Redesigning a minibinder against a YfcE family phosphodiesterase

The target was a YfcE family phosphodiesterase from Thermoprotei.

Target sequence: MKVLALSDVHGNWRALKEVMSREEYDVVLIAGDLSDYGGSVEKVIEIISDFIKNFNIAVYSVLGNMDNPKLLTTLPNVETFKLLHGSVITHLNYLIIGFSGGLRSPFHTNFELSDSEYRSLIGEVVKTLHQTSVNQRLILLTHTPPYNTKVDLTYSGLHVGSEALREFIESYKPMLTICGHIHEGRGVDLVGNSLILNPGPLFRGYYATIDLNDEINYELKTLK

Starting binder sequence: MSEEIKKKMKEYQKLLSENIDAGNMEDYAIHAGYKILGIDGDDVDEIEVIEFEFEEEVEDDEDDPNKIVISVKLEIEEKGEEYVLSPEKTRPK

Computed backbone of the complex, before any changes:
């Protein structure tokens, strides 16, 4: 399965349209921060509706900390575009789990959760996983990176990711985790054999392509 | 520029400086800029630029930590009835 991995769009719809038109993929995964920094709802809905008319490929997304959480309840019902928050969805032989929002910060951005709120949300998802086939391949889609990886490392040399998400990865061993949020954290890491990928901010032209087979091949790419 | 806007700029400058370790400081600076522009009144039209400056220490094995200055300068562009904030590129030293 070919994945187009995107994050941190920040209202750069031109970049989104360009990358979706240029690349070959079976699914698009977006690790949040879709809207501009003003947290626009109506503009996001308009753009998604226009894209859906032009593309017949599944797009799964989470919201980031800069997104308005009202999008979870106000997005029109569209078969090919879905927002995930504490959600499990089946795509082919994969289970995709999504957690929206960012960690609580002193800046009080639009969509923030504490790490204990992430643990509670994870607990509900785990109940759902026990009700579905445990043999399916697991993909984690988050905005917040997992704690203590190369992808949650800031310029100051501190790790700022979620411990709850790290613990989930250690326990449930998704084959792939796609995250965003930390722009300087663009890159990859491993937690055990679980691949962690931050494609970098799309609004700056960064993205990734991933080829999911028995082996995982990826390319960190840029728009010119 | 109104006293309310000046006060908010100082408050956000302090908040950003005190929390440089949070990472993703460009996003937080842009967010602060939008909060400032959300203040009602004619004084918003008098703002040409919103600028924040951060000092960041880079920890190493030495007792003499290095400092990096990160500067985020937000250019304000009117687009119809909306404002769009665009950061200039920030450069660590």
């Amino acid at each position: 399965m070919k994945v187009l991995a995107l994050s941190d769009v920040h209202g750069n719809w031109r970049a989104l349209k360009e990358v979706m038109s240029r690349e070959e993929y079976d699914v698009v995964l977006i690790a949040g921060d879709l809207s501009d920094y003003g947290g626009s709802v109506e503009k996001v809905i308009e753009i998604i509706s226009d894209f859906i008319k032009n593309f017949n490929i599944a797009v799964y997304s989470v919201l980031g900390n800069m997104d308005n959480p009202k999008l979870l309840t106000t997005l029109p019902n569209v078969e090919t575009f879905k927002l995930l928050h504490g959600s499990v969805i089946t795509h082919l032989n994969y289970l995709i789990i999504g957690f929206s929002g960012g960690l609580r910060s002193p800046f009080h951005t639009n969509f923030e959760l504490s790490d204990s709120e992430y643990r509670s949300l994870i607990g509900e998802v785990v109940k759902t996983l026990h009700q579905t086939s445990v043999n399916q391949r697991l993909i984690l889609l988050t905005h917040t990176p997992p704690y203590n990886t190369k992808v949650d490392l800031t310029y100051s040399g501190l790790h700022v990711g979620s411990e709850a998400l790290r613990e989930f990865i250690e326990s449930y061993k998704p084959m792939l985790t796609i995250c965003g949020h930390i722009h300087e954290g663009r890159g990859v890491d491993l937690v055990g054999n679980s691949l962690i990928l931050n494609p970098g901010p799309l609004f700056r032209g960064y993205y990734a392509t991933i080829d999911l087979n028995d082996e995982i091949n990826y390319e960190l790419k840029t728009l010119k | 520029m109104s006293e309310e806007i000046k006060k908010k700029m100082k408050e956000y400058q302090k908040l950003l400086s005190e929390n440089i370790d949070a990472g993703n400081m460009e996003d937080y600076a842009i967010h602060a800029g939008y909060k400032i522009l959300g203040i009602d009144g004619d004084d918003v039209d008098e703002i040409e630029v919103i600028e924040f400056e951060f000092e960041e220490e880079v920890e190493d094995d030495e007792d003499d930590p290095n400092k990096i200055v990160i500067s985020v300068k937000l250019e304000i562009e009117e687009k119809g009835e909306e404002y769009v904030l665009s950061p200039e590129k920030t450069r660590p030293k």

All structures and effects on binding described here were computed, not measured.

The first mutant, N24M, changed a binder loop residue that lay against target H181 and hydrogen-bonded to its backbone. Predicted binding was reduced relative to the starting design, which served as the baseline. The mutant could not be placed reliably on the target. Methionine lacks asparagine's amide, so a lost hydrogen bond was a plausible cause.

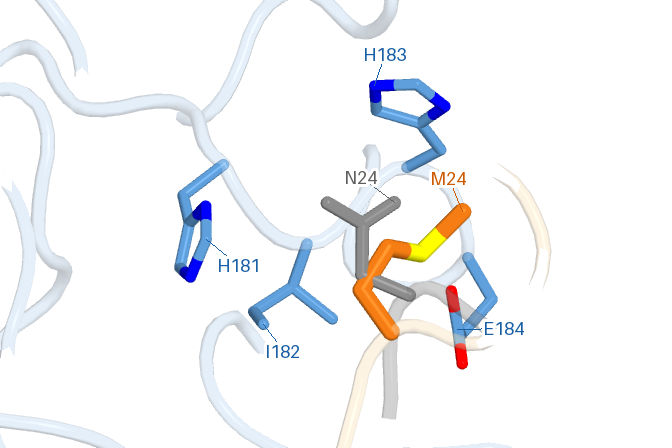
N24M beside target H181, I182, H183 and E184, with the old side chain gray, the new one orange and target residues blue. The close-ups each come from a single predicted structure, whose polar contacts are dashed; the discussion ignores those that don't recur across predictions.

E57D shortened a residue in the binder's first strand that had no consistent contact with the target. Predicted binding was essentially unchanged. The aspartate only grazed target S156, and keeping the same charge at a peripheral site probably altered little.

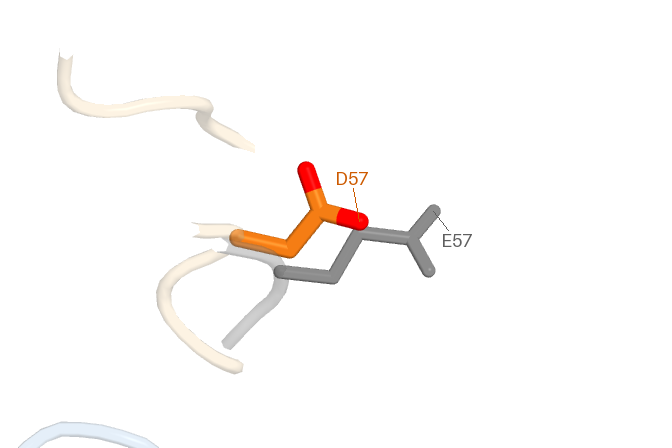
E57D, with no target residue near enough to draw.

D21A/D27P/E56R changed three contacting residues. Binder D21 rested on target L158, and binder E56 on target Y155 and S156. Binder D27, in the second helix, hydrogen-bonded to target H10, Y37 and H183, despite lying near the like charges of target D8 and D33. Predicted affinity fell sharply, and no dependable binding mode emerged. Proline could have both removed those bonds and distorted the helix, though its effect was not isolated.

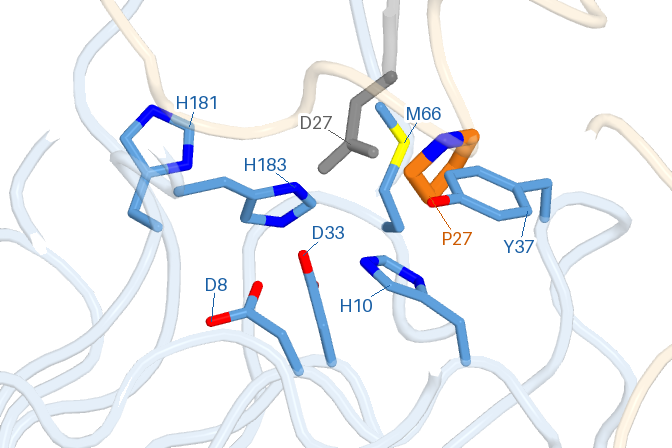
D27P, overlaid on the earlier design's pose, among target D8, H10, D33, Y37, H181 and H183.

I30Q put a polar side chain where the binder's second helix leaned on target Y37. Predicted affinity stayed about level. The glutamine merely brushed target M66, while binder D27 lost its bonds to target H10 and H183 and gained one to target N65. Binder H31 now touched target Y37, so the rearranged contacts may have offset the losses.

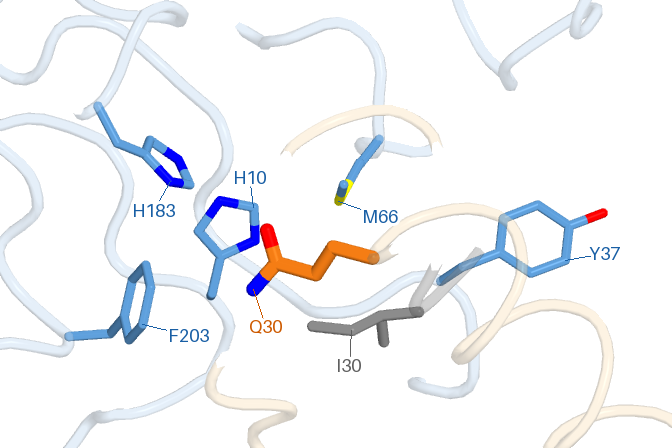
I30Q near target Y37, M66 and H183.

E57R reversed the charge at binder position 57, where the glutamate had no lasting target contact. This mutant outperformed the baseline in silico and replaced it. The arginine made no lasting contact either, but binder G41 and D42 formed hydrogen bonds to the backbone of target G38 and V41, respectively. The benefit was presumably indirect, perhaps through easing the binder's strong negative charge.

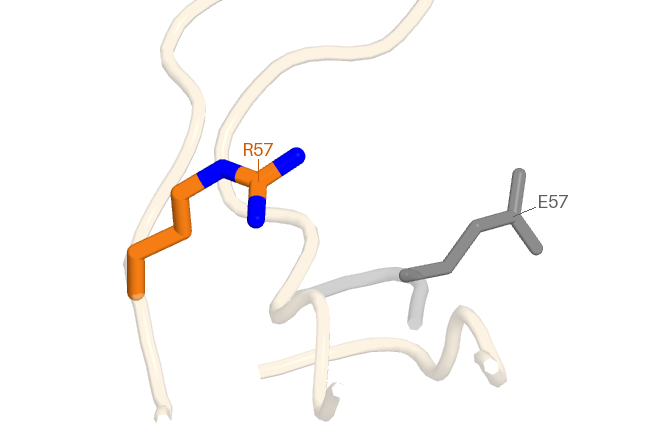
E57R, with the old binder overlaid on the new pose and no target residue within drawing range.

L15F/F54P/I70A altered binder L15, a first-helix residue touching target P106 and F107; binder F54, which lay on target Y155; and binder I70, in the second strand, which had no regular target contact. Predicted affinity was lower. F15 kept only target F107, and binder L16 and N19 lost their contacts with target F107 and P106, respectively, although P54 still met target Y155. The larger ring may have displaced the first helix, or the strand changes may have weakened the fold.

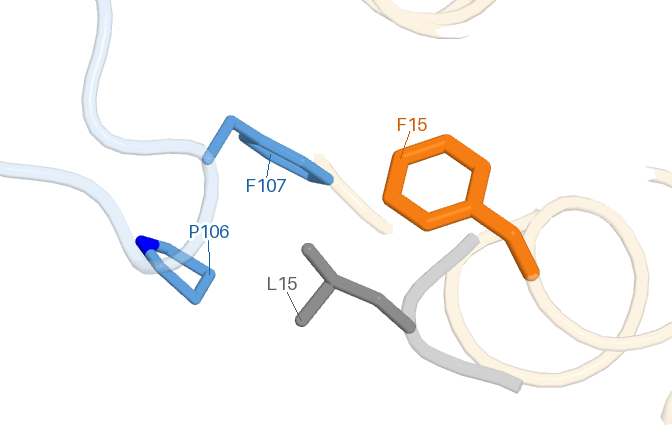
L15F beside target P106 and F107.

F54Y added a hydroxyl to the binder ring resting on target Y155. Predicted binding was about the same. The tyrosine kept that contact, suggesting that the hydroxyl neither helped nor interfered.

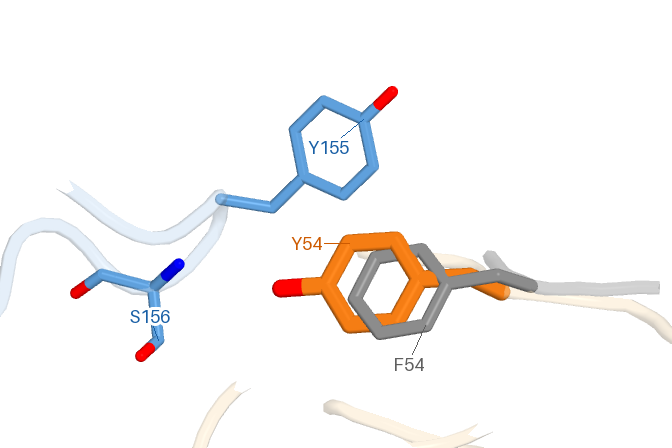
F54Y next to target Y155 and S156.

In E26D/Y34E/D43N, binder E26 had formed a salt bridge with target R204, binder Y34 had covered target Y37 and G38, and binder D43 had lacked a stable partner on the target. The mutant underperformed in silico. D26 retained the salt bridge and added a hydrogen bond to target H183, but E34 scarcely reached the surface the tyrosine had covered, and binder D42 lost its hold on target S40, V41 and E42. Removing the ring was a likely contributor, though the changes were not separated.

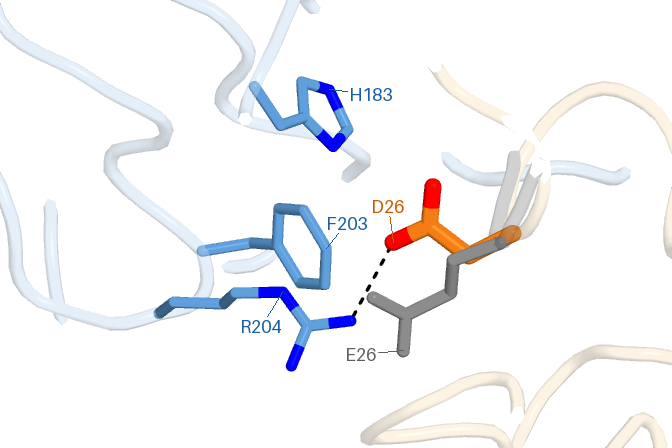
E26D with target H183, F203 and R204.

Y28K replaced a second-helix tyrosine of the binder that nestled against target M66, F107 and T109. Predicted binding was greatly reduced, and the modelled complex became uncertain. A flexible, charged lysine was probably a poor substitute for a ring fitted to this largely nonpolar patch.

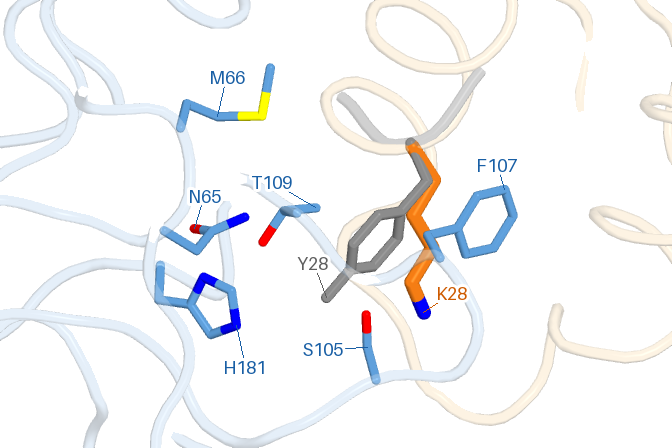
Y28K among target M66, F107 and T109.

I30V/Y34Q/E56I changed both binder I30 and Y34, which flanked target Y37, along with binder E56, by then only lightly touching target Y155. Predicted affinity was much lower, with no trustworthy placement on the target. Shrinking two side chains around the same target ring may have been responsible, but no single change could be blamed.

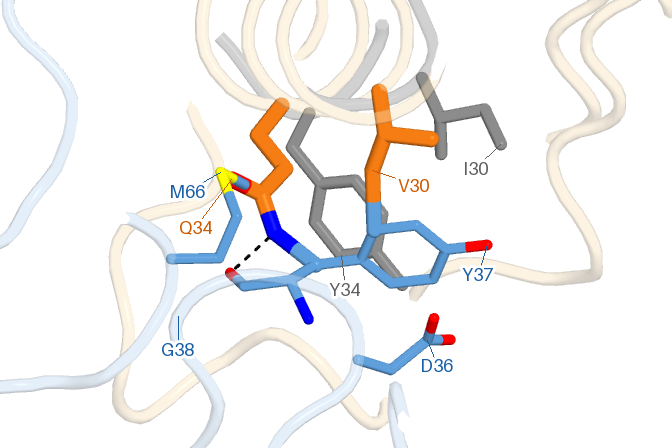
Y34Q and I30V near target D36, Y37, G38 and M66.

I76F enlarged a residue in the binder's second strand that made no persistent target contact. Predicted affinity rose substantially, and the change joined E57R in the baseline. The phenylalanine also stayed clear of the target, and binder D21 and D42 actually lost contacts. The interface did not explain the gain; better packing within the binder was one possibility.

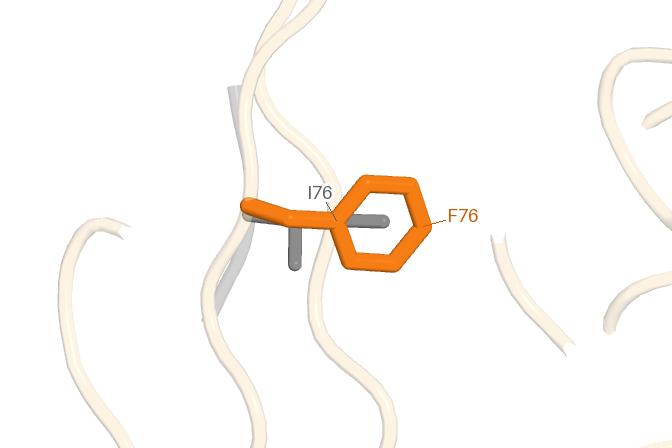
I76F, with no target residue close enough to show.

I30K introduced a positive charge where binder I30 met target Y37. Predicted binding was reduced. The lysine still lay against that ring, and binder E46 moved away from the like charge of target D36, so the contacts offered no clear reason for the decline.

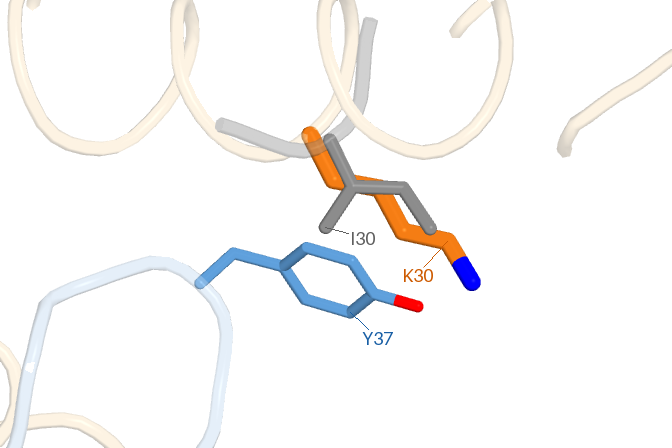
I30K against target Y37.

V44N made a binder loop residue polar at a site with no sustained target contact. The mutant markedly underperformed in silico. The asparagine gained no target partner, leaving the loss unexplained at the interface. The valine may have supported the binder's own structure.

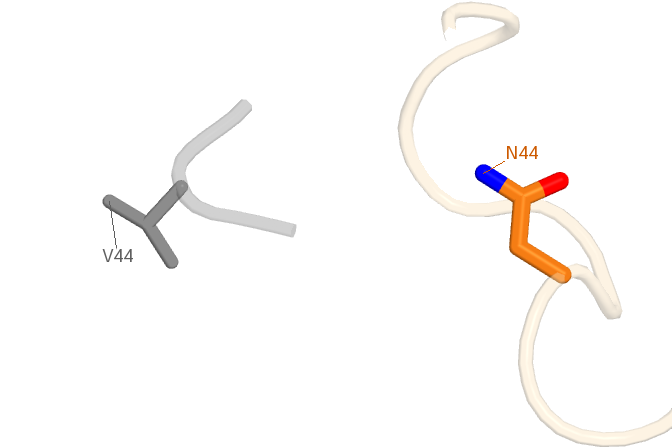
V44N, with the old binder overlaid on the new pose and no target residue near enough to appear.

F54Y was then made in the baseline containing I76F, where binder F54 still touched target Y155. Predicted affinity hardly moved. The tyrosine preserved the contact, while binder D21 and M25 picked up target L158 and F107, respectively. Either ring appeared to serve here.

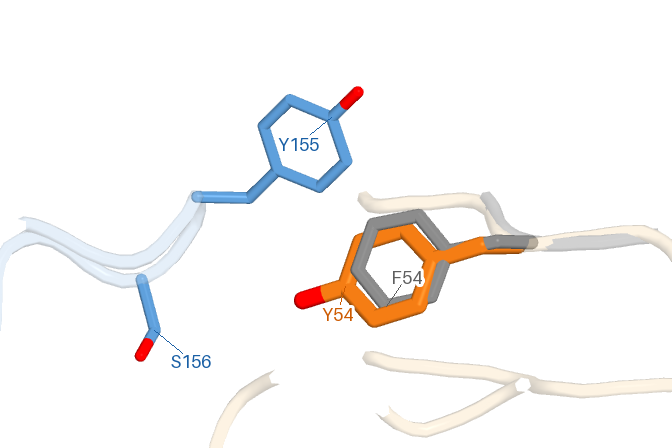
F54Y alongside target Y155 and S156.

Y28W placed a larger ring at the binder position that contacted target M66, F107 and T109. Predicted affinity fell steeply. The tryptophan lay on target S105, P106 and F107, having left target M66 and T109, and binder L15 lost target P106. Together with Y28K, this suggested that the site needed tyrosine's particular size and shape, and that aromatic character alone was insufficient.

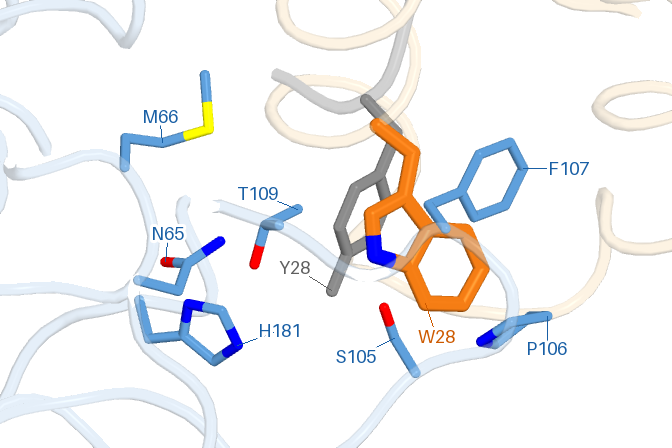
Y28W amid target M66, S105, P106, F107 and T109.

I30F set an aromatic side chain where binder I30 touched target Y37. Predicted affinity was lower. The phenylalanine maintained that contact, and binder M25, G41 and D42 gained others, so the cause was not evident. Extra contacts did not guarantee a better prediction.

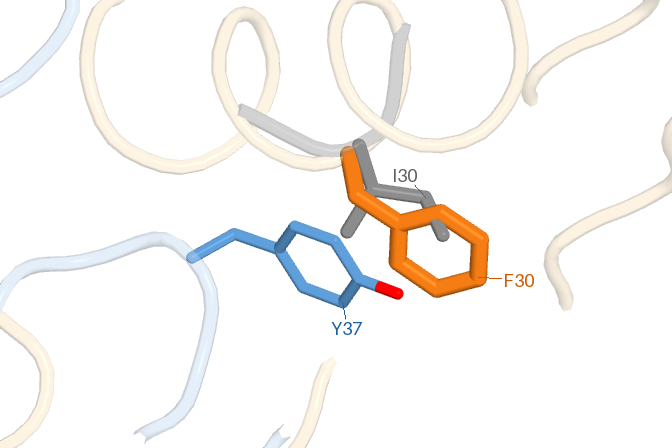
I30F beside target Y37.

I30K/H31F/E78Y combined changes at binder I30, next to target Y37; binder H31, which touched target M66 and T109 and hydrogen-bonded to the backbone of target Y37; and binder E78, a second-strand residue without a regular target contact. Predicted binding was improved, and the mutant became the baseline. K30 stayed on target Y37, and Y78 made no consistent target contact. F31 gave up the hydrogen bond but lay across target M66, H108 and T109, where a nonpolar ring may have fitted better. Since I30K alone had been unfavorable, the gain probably involved H31F, E78Y or their interplay with the lysine.

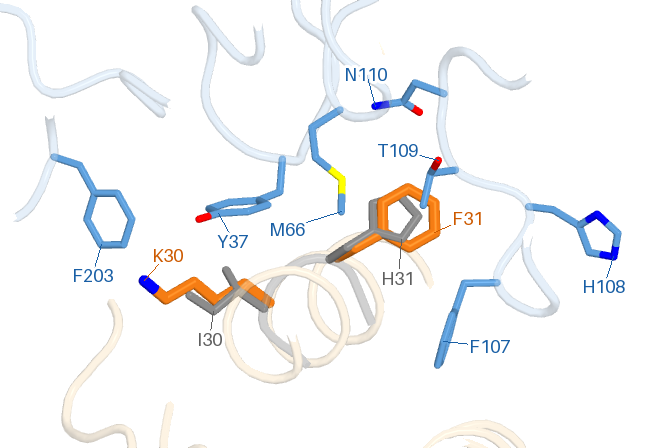
H31F and I30K near target Y37, M66, H108 and T109.

This design, I30K/H31F/E57R/I76F/E78Y, was the best overall. Its predicted binding was far better than that of the starting design, and its interface was modelled with confidence.

Final binder sequence: MSEEIKKKMKEYQKLLSENIDAGNMEDYAKFAGYKILGIDGDDVDEIEVIEFEFEERVEDDEDDPNKIVISVKLEFEYKGEEYVLSPEKTRPK

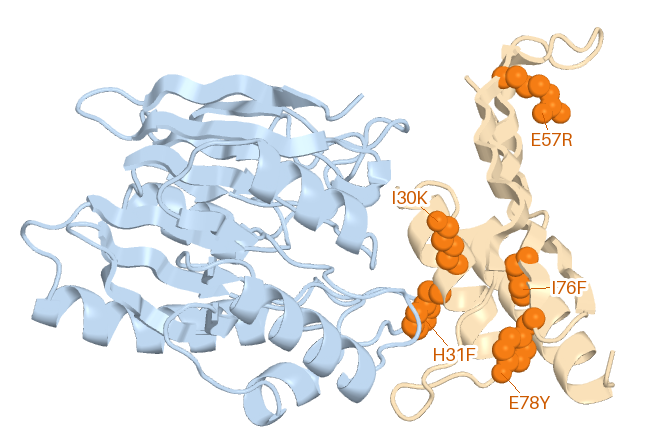
The final complex, with the target pale blue, the binder pale orange and side chains differing from the start as orange spheres.

For this target, the predictions favored nonpolar and aromatic cover of its surface around M66, P106, F107 and T109, supplied by binder L15, L16, Y28 and F31. Tyrosine at binder position 28 was strongly preferred to lysine or tryptophan. Rings at binder positions 34 and 54 covered target Y37 and Y155, with phenylalanine or tyrosine acceptable at 54. The polar contacts came chiefly from binder N24 at target H181, an acid at position 26 facing target R204, and binder D27 at target H10, Y37 and H183. Binder position 30 depended on context: glutamine was neutral, whereas phenylalanine or lysine alone was unfavorable.

The predictions argued against methionine at binder position 24 and, less directly, against proline in the contacting helix or removal of the Y34 ring. Outside the interface, they favored arginine at binder position 57, phenylalanine at 76 and valine rather than asparagine at 44, so residues that did not touch the target could matter as much as those that did.